Q: What is the target, and where does the binder meet it?

A: It is dephospho-CoA kinase from a Candidatus Moranbacteria bacterium, possibly just one domain of the protein. The binder, a nanobody, faces a mostly helical surface bordered by a strand and loops.

Q: Here are the sequences, each numbered sequentially rather than by an antibody scheme.

Target: MYKEKIVIGLVGETGSGKDTVAHYLKRRYDVDLLRFSRPLKKTLELFFDQSSKEDQAWLYDVFKERFGEDVLHRGVVQYVAHHNGIMAINGMRMMMDLEFIRSFENSYIMYITAQQKLRWQRVTSRGEKSDDDQTFDEFKKFESTAETEKAIPKIGADADFVIKNEGSMDDLLWQVDDAMKAILKKHR

Starting nanobody: QVQLQESGGGLVQAGGSLRLSCAASGITFSRALLAWYRQTPGKQRERIAIIYSSGSAEYVDSVKGRFTISRDDAKNTMYLQMNSLIPEDTAVYYCNLFKYTFEGLLEFWGRGTQVTVSS

Predicted starting complex, target first:
């Protein structure tokens, strides 16, 4: 095998711009994007034309009860085994996701973040709520208590690269380019 | 050649304790995840505990608070401390080692050790 594999774990709070960074990595660096939930989505698509996030969450609960909370890592490692180059894995939410990414020798954690109030403002200004806009206090409580959110800052504290999305798009992408320059230099 | 060897099984009275060991040869625990499974006749093998390379551990509800998984990477040995045993814990217990690699999942199993809990 002549081509070196690289795995980048993407982690970021709601409203951080993590998906923007993920799409930039794909467009600019030809990075393969995948989510930890991809095996669930692919499984459901064997039976149905499309799958909802609710169905994927239900299927995860079924798999988790039978096979353990780390079951998705088993599916994701199969993708990693069959692909070359740089892969970005989106959707890190638990400390075990960090351990999964760190199990690969050529692995990096990229933490995309911004001040909590700024992230709240971005989320509420998008107008996607079915009810009233979420207050900042409700947003803070959700992030500190929800299982899907509360570990994100802890994972971010171990990151190789911290990207702060608090300015212009150019500032964001420059930080991503700087991180990628460092990664690529280590692997030629 | 990778080998996992369990020890410490046997017959114990309800309420008693046992400590299982799993020694590995031919592979190191570096970056490995380690687990204990058990199987009763006629049922599928069940993972009851897993310990990550960080030392963090997870348990199924039926053993939580009674069983403790641990690892000693320097000795290439994993342990399962089983306290407050009940007859429902009677099973063959298997050591499991797996690693996530760029080539896929690398997984090995021990031969198993019998644990029998008598009332």
């Amino acid at each position: 095998m002549y081509k070196e594999k690289i795995v980048i774990g993407l982690v970021g709070e709601t409203g951080s711009g993590k998906d923007t960074v993920a799409h930039y990595l794909k467009r600019r660096y030809d990075v393969d994007l995948l989510r930890f939930s991809r095996p669930l989505k692919k499984t459901l698509e064997l039976f149905f034309d499309q799958s909802s996030k609710e169905d994927q969450a239900w299927l995860y609960d079924v798999f988790k009860e039978r096979f353990g909370e780390d079951v998705l890592h088993r599916g994701v490692v199969q993708y990693v085994a069959h692909h070359n180059g740089i892969m970005a894995i989106n959707g890190m939410r638990m400390m075990m996701d960090l351990e999964f990414i760190r199990s690969f020798e050529n692995s990096y954690i990229m933490y995309i973040t911004a001040q909590q109030k700024l992230r709240w403002q971005r989320v509420t200004s998008r107008g996607e709520k079915s009810d009233d806009d979420q207050t900042f206090d409700e947003f803070k409580k959700f992030e500190s208590t929800a299982e899907t959110e509360k570990a994100i800052p802890k994972i971010g504290a171990d990151a190789d690269f911290v990207i702060k999305n608090e300015g212009s798009m150019d500032d964001l992408l420059w930080q991503v380019d700087d991180a990628m320059k460092a990664i690529l230099k280590k692997h030629r | 050649q990778v080998q996992l060897q369990e020890s410490g099984g046997g017959l114990v009275q309800a309420g008693g304790s046992l400590r299982l060991s799993c020694a590995a040869s031919g592979i190191t625990f570096s970056r490995a995840l380690l687990a204990w499974y058990r199987q009763t006749p006629g049922k599928q093998r069940e993972r009851i505990a897993i310990i990550y390379s960080s030392g963090s551990a997870e348990y199924v509800d039926s053993v939580k608070g009674r069983f403790t998984i641990s690892r000693d990477d320097a000795k290439n040995t994993m342990y399962l401390q089983m306290n407050s045993l009940i007859p429902e814990d009677t099973a063959v217990y298997y050591c499991n080692l797996f690693k996530y690699t760029f080539e896929g999942l690398l997984e090995f199993w021990g031969r198993g050790t019998q644990v029998t809990v008598s009332s």

How are substitutions judged?

A: Each is compared with the working design, the best so far. All structures and outcomes are computed, and none is measured.

Q: Round one is F102L, in the nanobody's CDR3. What happens?

A: Phe102 lies against the target's Lys5, Val7, Val80, Phe104 and Asn106, and its backbone hydrogen-bonds to Lys5. Leucine is predicted to weaken binding greatly. The model cannot place the variant reliably; perhaps leucine fills this largely hydrophobic patch less well than a flat ring.

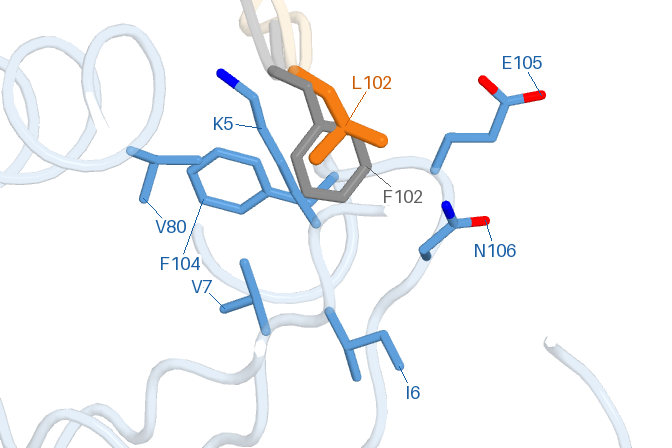
F102L near the target's Lys5, Val7, Val80 and Phe104, with the old side chain gray, the new one orange and target residues blue. The close-ups each come from a single predicted structure, whose polar contacts are dashed; the text goes by what most predictions agree on, which may be fewer bonds.

Q: What about Y100N, in the same loop?

A: Tyr100 hydrogen-bonds to the target's Asp70 and rests against His73, Arg74, Val77, Phe100 and Ser103. Predicted affinity decreases sharply, leaving no dependable pose. Asparagine can form hydrogen bonds but is probably too small to cover that surface.

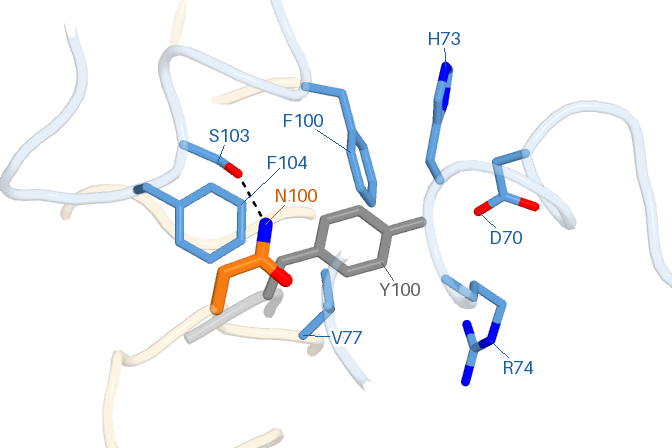
Y100N with the target's Asp70, His73, Arg74, Val77 and Phe100.

Q: And I50T, in CDR2?

A: Ile50 only grazes the target's Asp70. Threonine comes out far behind in the prediction, with its placement uncertain. So faint a contact does not explain the loss, though isoleucine may support the nanobody's own structure.

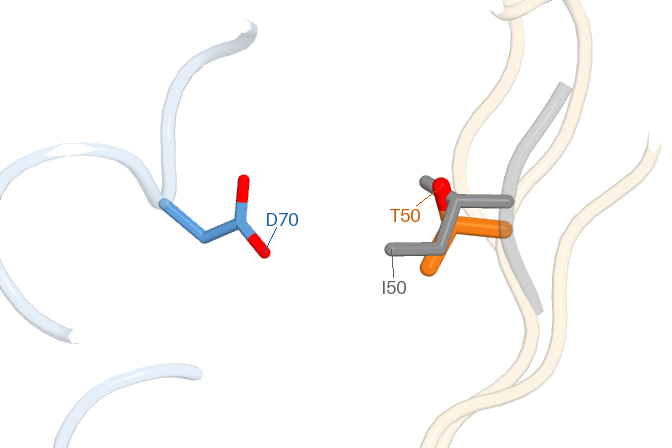
I50T beside the target's Asp70.

Q: How does F102V fare?

A: This again replaces the ring lying against the target's Val7, Val80 and Phe104. The variant is much less likely to bind, by the model, and finds no clear position. Valine is hydrophobic, but presumably too short to span the patch.

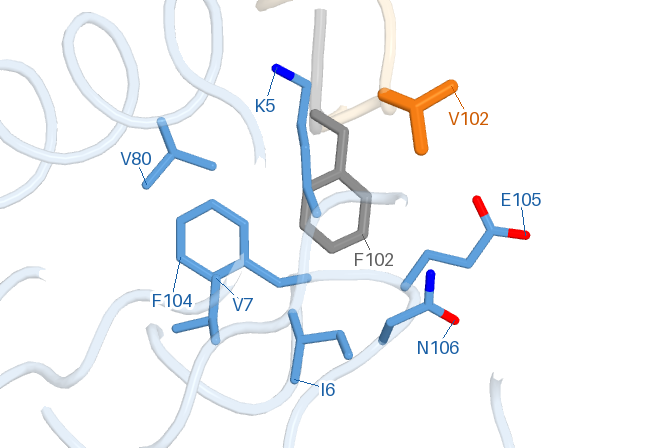
F102V among the target's Lys5, Val7, Val80 and Phe104.

Q: And F102Y?

A: It adds a hydroxyl to that same ring. Predicted affinity decreases steeply, and the pose is unreliable. The patch may accommodate a polar tip poorly, so the working design is still the starting nanobody.

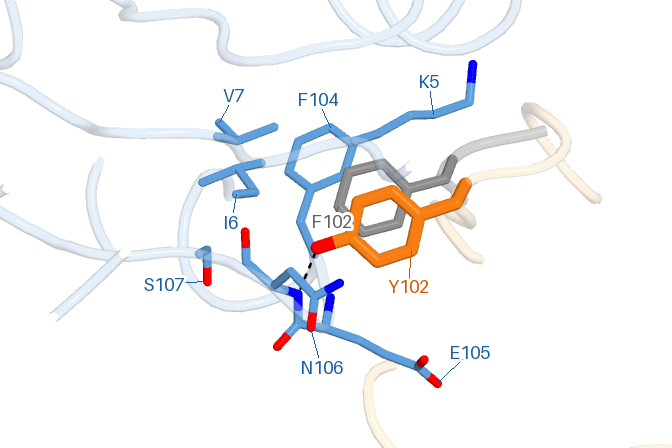
F102Y with the target's Lys5, Val7, Phe104 and Glu105.

Q: What does L33Y do in CDR1?

A: Leu33 has no consistent contact with the target. Tyrosine is predicted to strengthen binding, and joins the working design. It lies against the target's Glu99 and hydrogen-bonds to Ser103, so its longer reach and hydroxyl probably engage a polar surface that leucine misses.

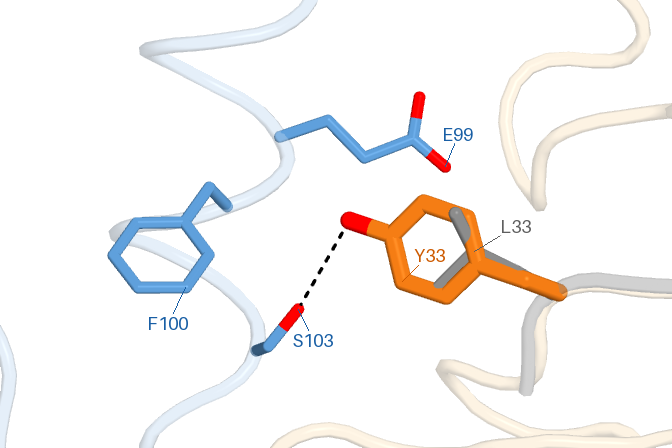
L33Y facing the target's Glu99, Phe100 and Ser103.

Q: What about R31E, also in CDR1?

A: Arg31 now rests against the target's Ser103; in the starting design it also forms a salt bridge with Glu105. Glutamate comes out far behind in the prediction, without a trustworthy pose. Repulsion from the target's Glu105 is a plausible cause.

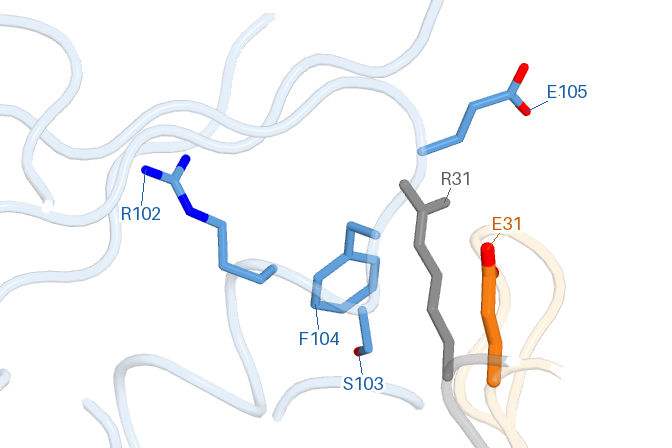
R31E near the target's Arg102, Ser103 and Glu105.

Q: How does F98G fare in CDR3?

A: Phe98 only brushes the target's Asp70 and Arg74. Predicted affinity increases, so F98G is carried forward alongside L33Y.

Glycine makes no lasting contact, but its surroundings shift. The nanobody's Tyr100 gains a backbone hydrogen bond to the target's Ser103 and leaves Arg74, which the nanobody's Leu105 now touches. The nanobody's Tyr33 and Ser53 lose their hydrogen bonds to Ser103 and Glu99, respectively. Removing the ring may let CDR3 settle more favorably.

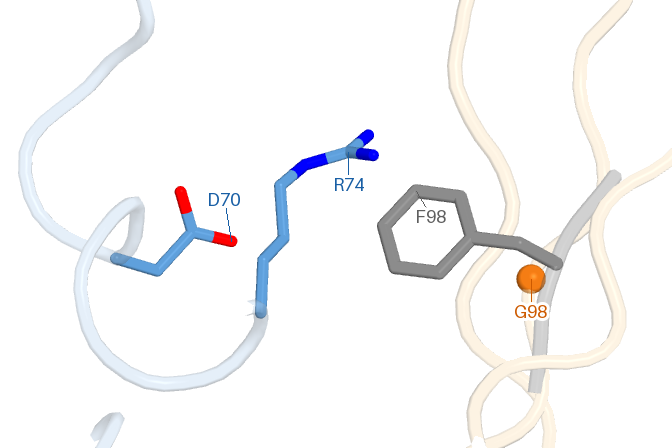
F98G beside the target's Asp70 and Arg74.

Q: And G104Y, further along that loop?

A: Gly104 makes only glancing contact with the target's Val77 and Ala81. Tyrosine is predicted to weaken binding severely, and no reliable arrangement emerges. There may be no room for a ring, or the loop may need glycine's backbone flexibility.

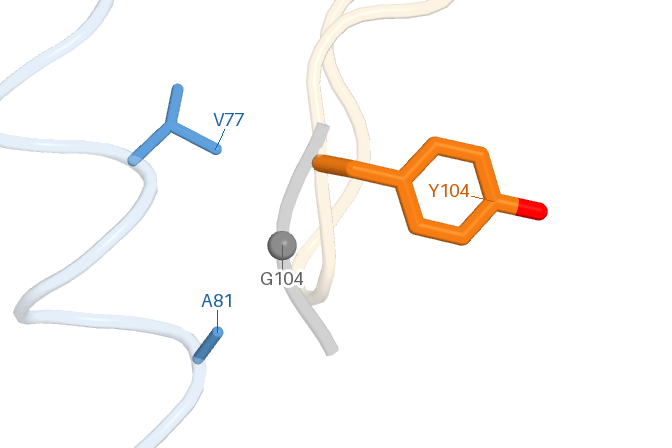
G104Y near the target's Val77 and Ala81.

Q: What happens with E103L?

A: The nanobody's Glu103 just skims the target's Ala81. The leucine variant is far less likely to bind, by the model, and its placement is unresolved. That slight contact offers no clear explanation.

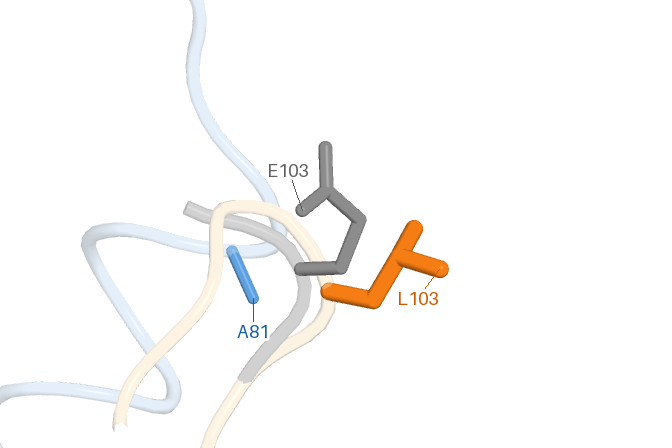
E103L, laid onto the earlier design's pose, beside the target's Ala81.

Q: What does F102A do?

A: Phe102 retains its original contacts and now also touches the target's Ile6. With alanine, predicted affinity decreases greatly.

Ala102 keeps only its contact and backbone hydrogen bond with Lys5. The nanobody's Leu105 also leaves the target's Arg74, while its framework Arg47 comes near that like charge. The backbone bond survives, which suggests that the ring's packing provides much of the grip.

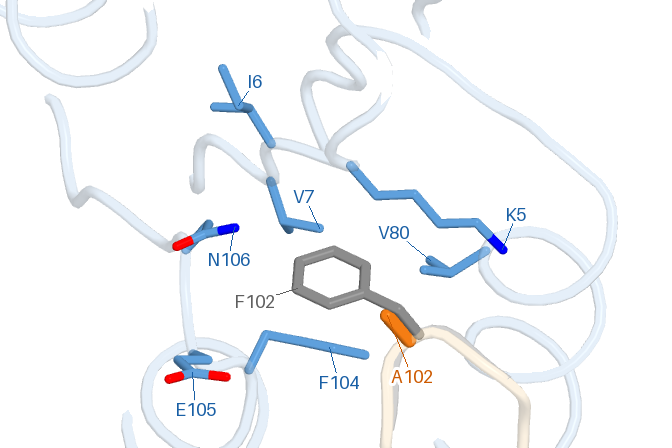
F102A with the target's Lys5, Ile6, Val7, Val80 and Phe104.

Q: How does R31E fare in the current working design?

A: Here Arg31 hydrogen-bonds to the backbone of the target's Arg102 and lies against Ser103 and Glu105. Glutamate again falls far behind in the prediction, with no settled pose. It cannot donate that hydrogen bond, and would probably face the negative charge of Glu105.

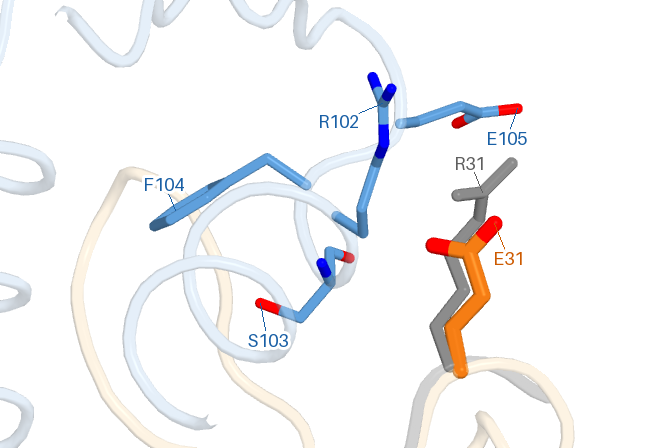
R31E, laid onto the earlier design's pose, near the target's Arg102, Ser103 and Glu105.

Q: And E107S, in CDR3?

A: Glu107 forms a salt bridge with the target's Arg74. Serine is predicted to weaken binding. It makes no persistent contact, and the nanobody's Leu105 loses touch with Arg74 too. The charge pair may hold that arginine where leucine can reach it.

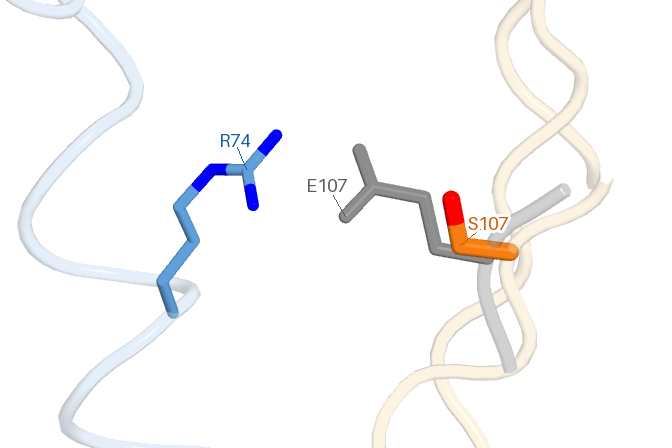
E107S opposite the target's Arg74.

Q: What about F102Y, now that L33Y+F98G is in place?

A: Phe102 spans the target's Lys5, Ile6, Val7, Val80, Phe104 and Asn106. Tyrosine comes out behind in the prediction, though by less than before.

It keeps those contacts except Asn106, and adds hydrogen bonds to the backbone of the target's Val7 and Glu105. These may not repay the cost of stripping water from the hydroxyl and fitting it in.

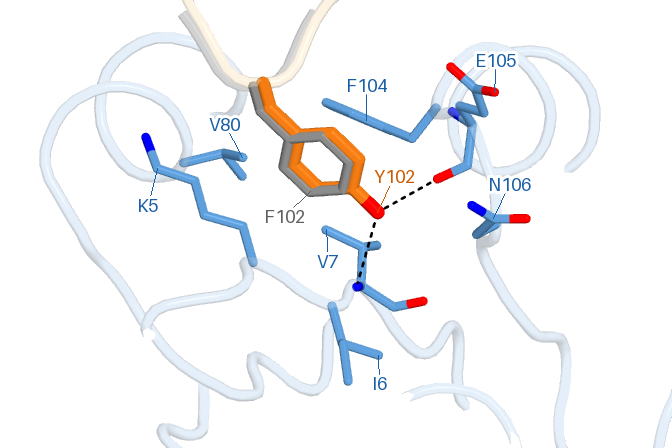
F102Y among the target's Lys5, Ile6, Val7, Phe104 and Glu105.

Q: How does Y100R fare?

A: Tyr100 now lies against the target's His73, Val77 and Phe100, with a backbone hydrogen bond to Ser103. Arginine makes the nanobody much less likely to bind, by the model, and leaves its position uncertain. Like asparagine, it lacks the ring that seems to suit this surface, and it may also be repelled by the target's Arg74.

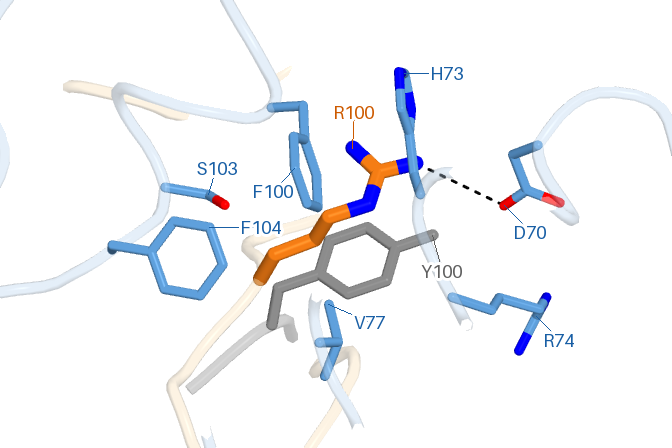
Y100R with the target's His73, Arg74, Val77 and Phe100.

Q: Which design is best overall?

A: L33Y+F98G comes out far ahead of the start in the prediction, although the model is only moderately confident of its interface.

Final nanobody: QVQLQESGGGLVQAGGSLRLSCAASGITFSRAYLAWYRQTPGKQRERIAIIYSSGSAEYVDSVKGRFTISRDDAKNTMYLQMNSLIPEDTAVYYCNLGKYTFEGLLEFWGRGTQVTVSS

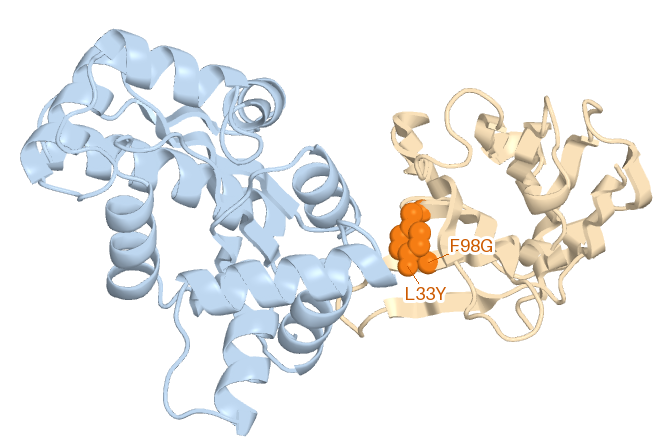
The whole final complex, with the target pale blue, the nanobody pale orange and side chains that differ from the start as orange spheres.

Q: So what does this target want from a binder?

A: The predictions favor two aromatic anchors in CDR3: Tyr100 against the target's His73, Val77 and Phe100, and Phe102 against its Val7, Val80 and Phe104. Around them, they favor an acidic Glu107 paired with the target's Arg74, and Arg31 reaching the target's Arg102 backbone and Glu105.

They also favor tyrosine at nanobody position 33 and glycine at 98, although Tyr33's hydrogen bond does not survive F98G. The nanobody's Gln44, Arg47 and Ser54 add polar contacts to the target's Arg66, Asp70 and Glu99, respectively, but no round tests them.

The predictions argue against removing either anchor ring, adding a hydroxyl at 102, putting an acid at 31 or losing the one at 107. They also disfavor I50T, E103L and G104Y, so a residue that makes little contact is not necessarily free to change.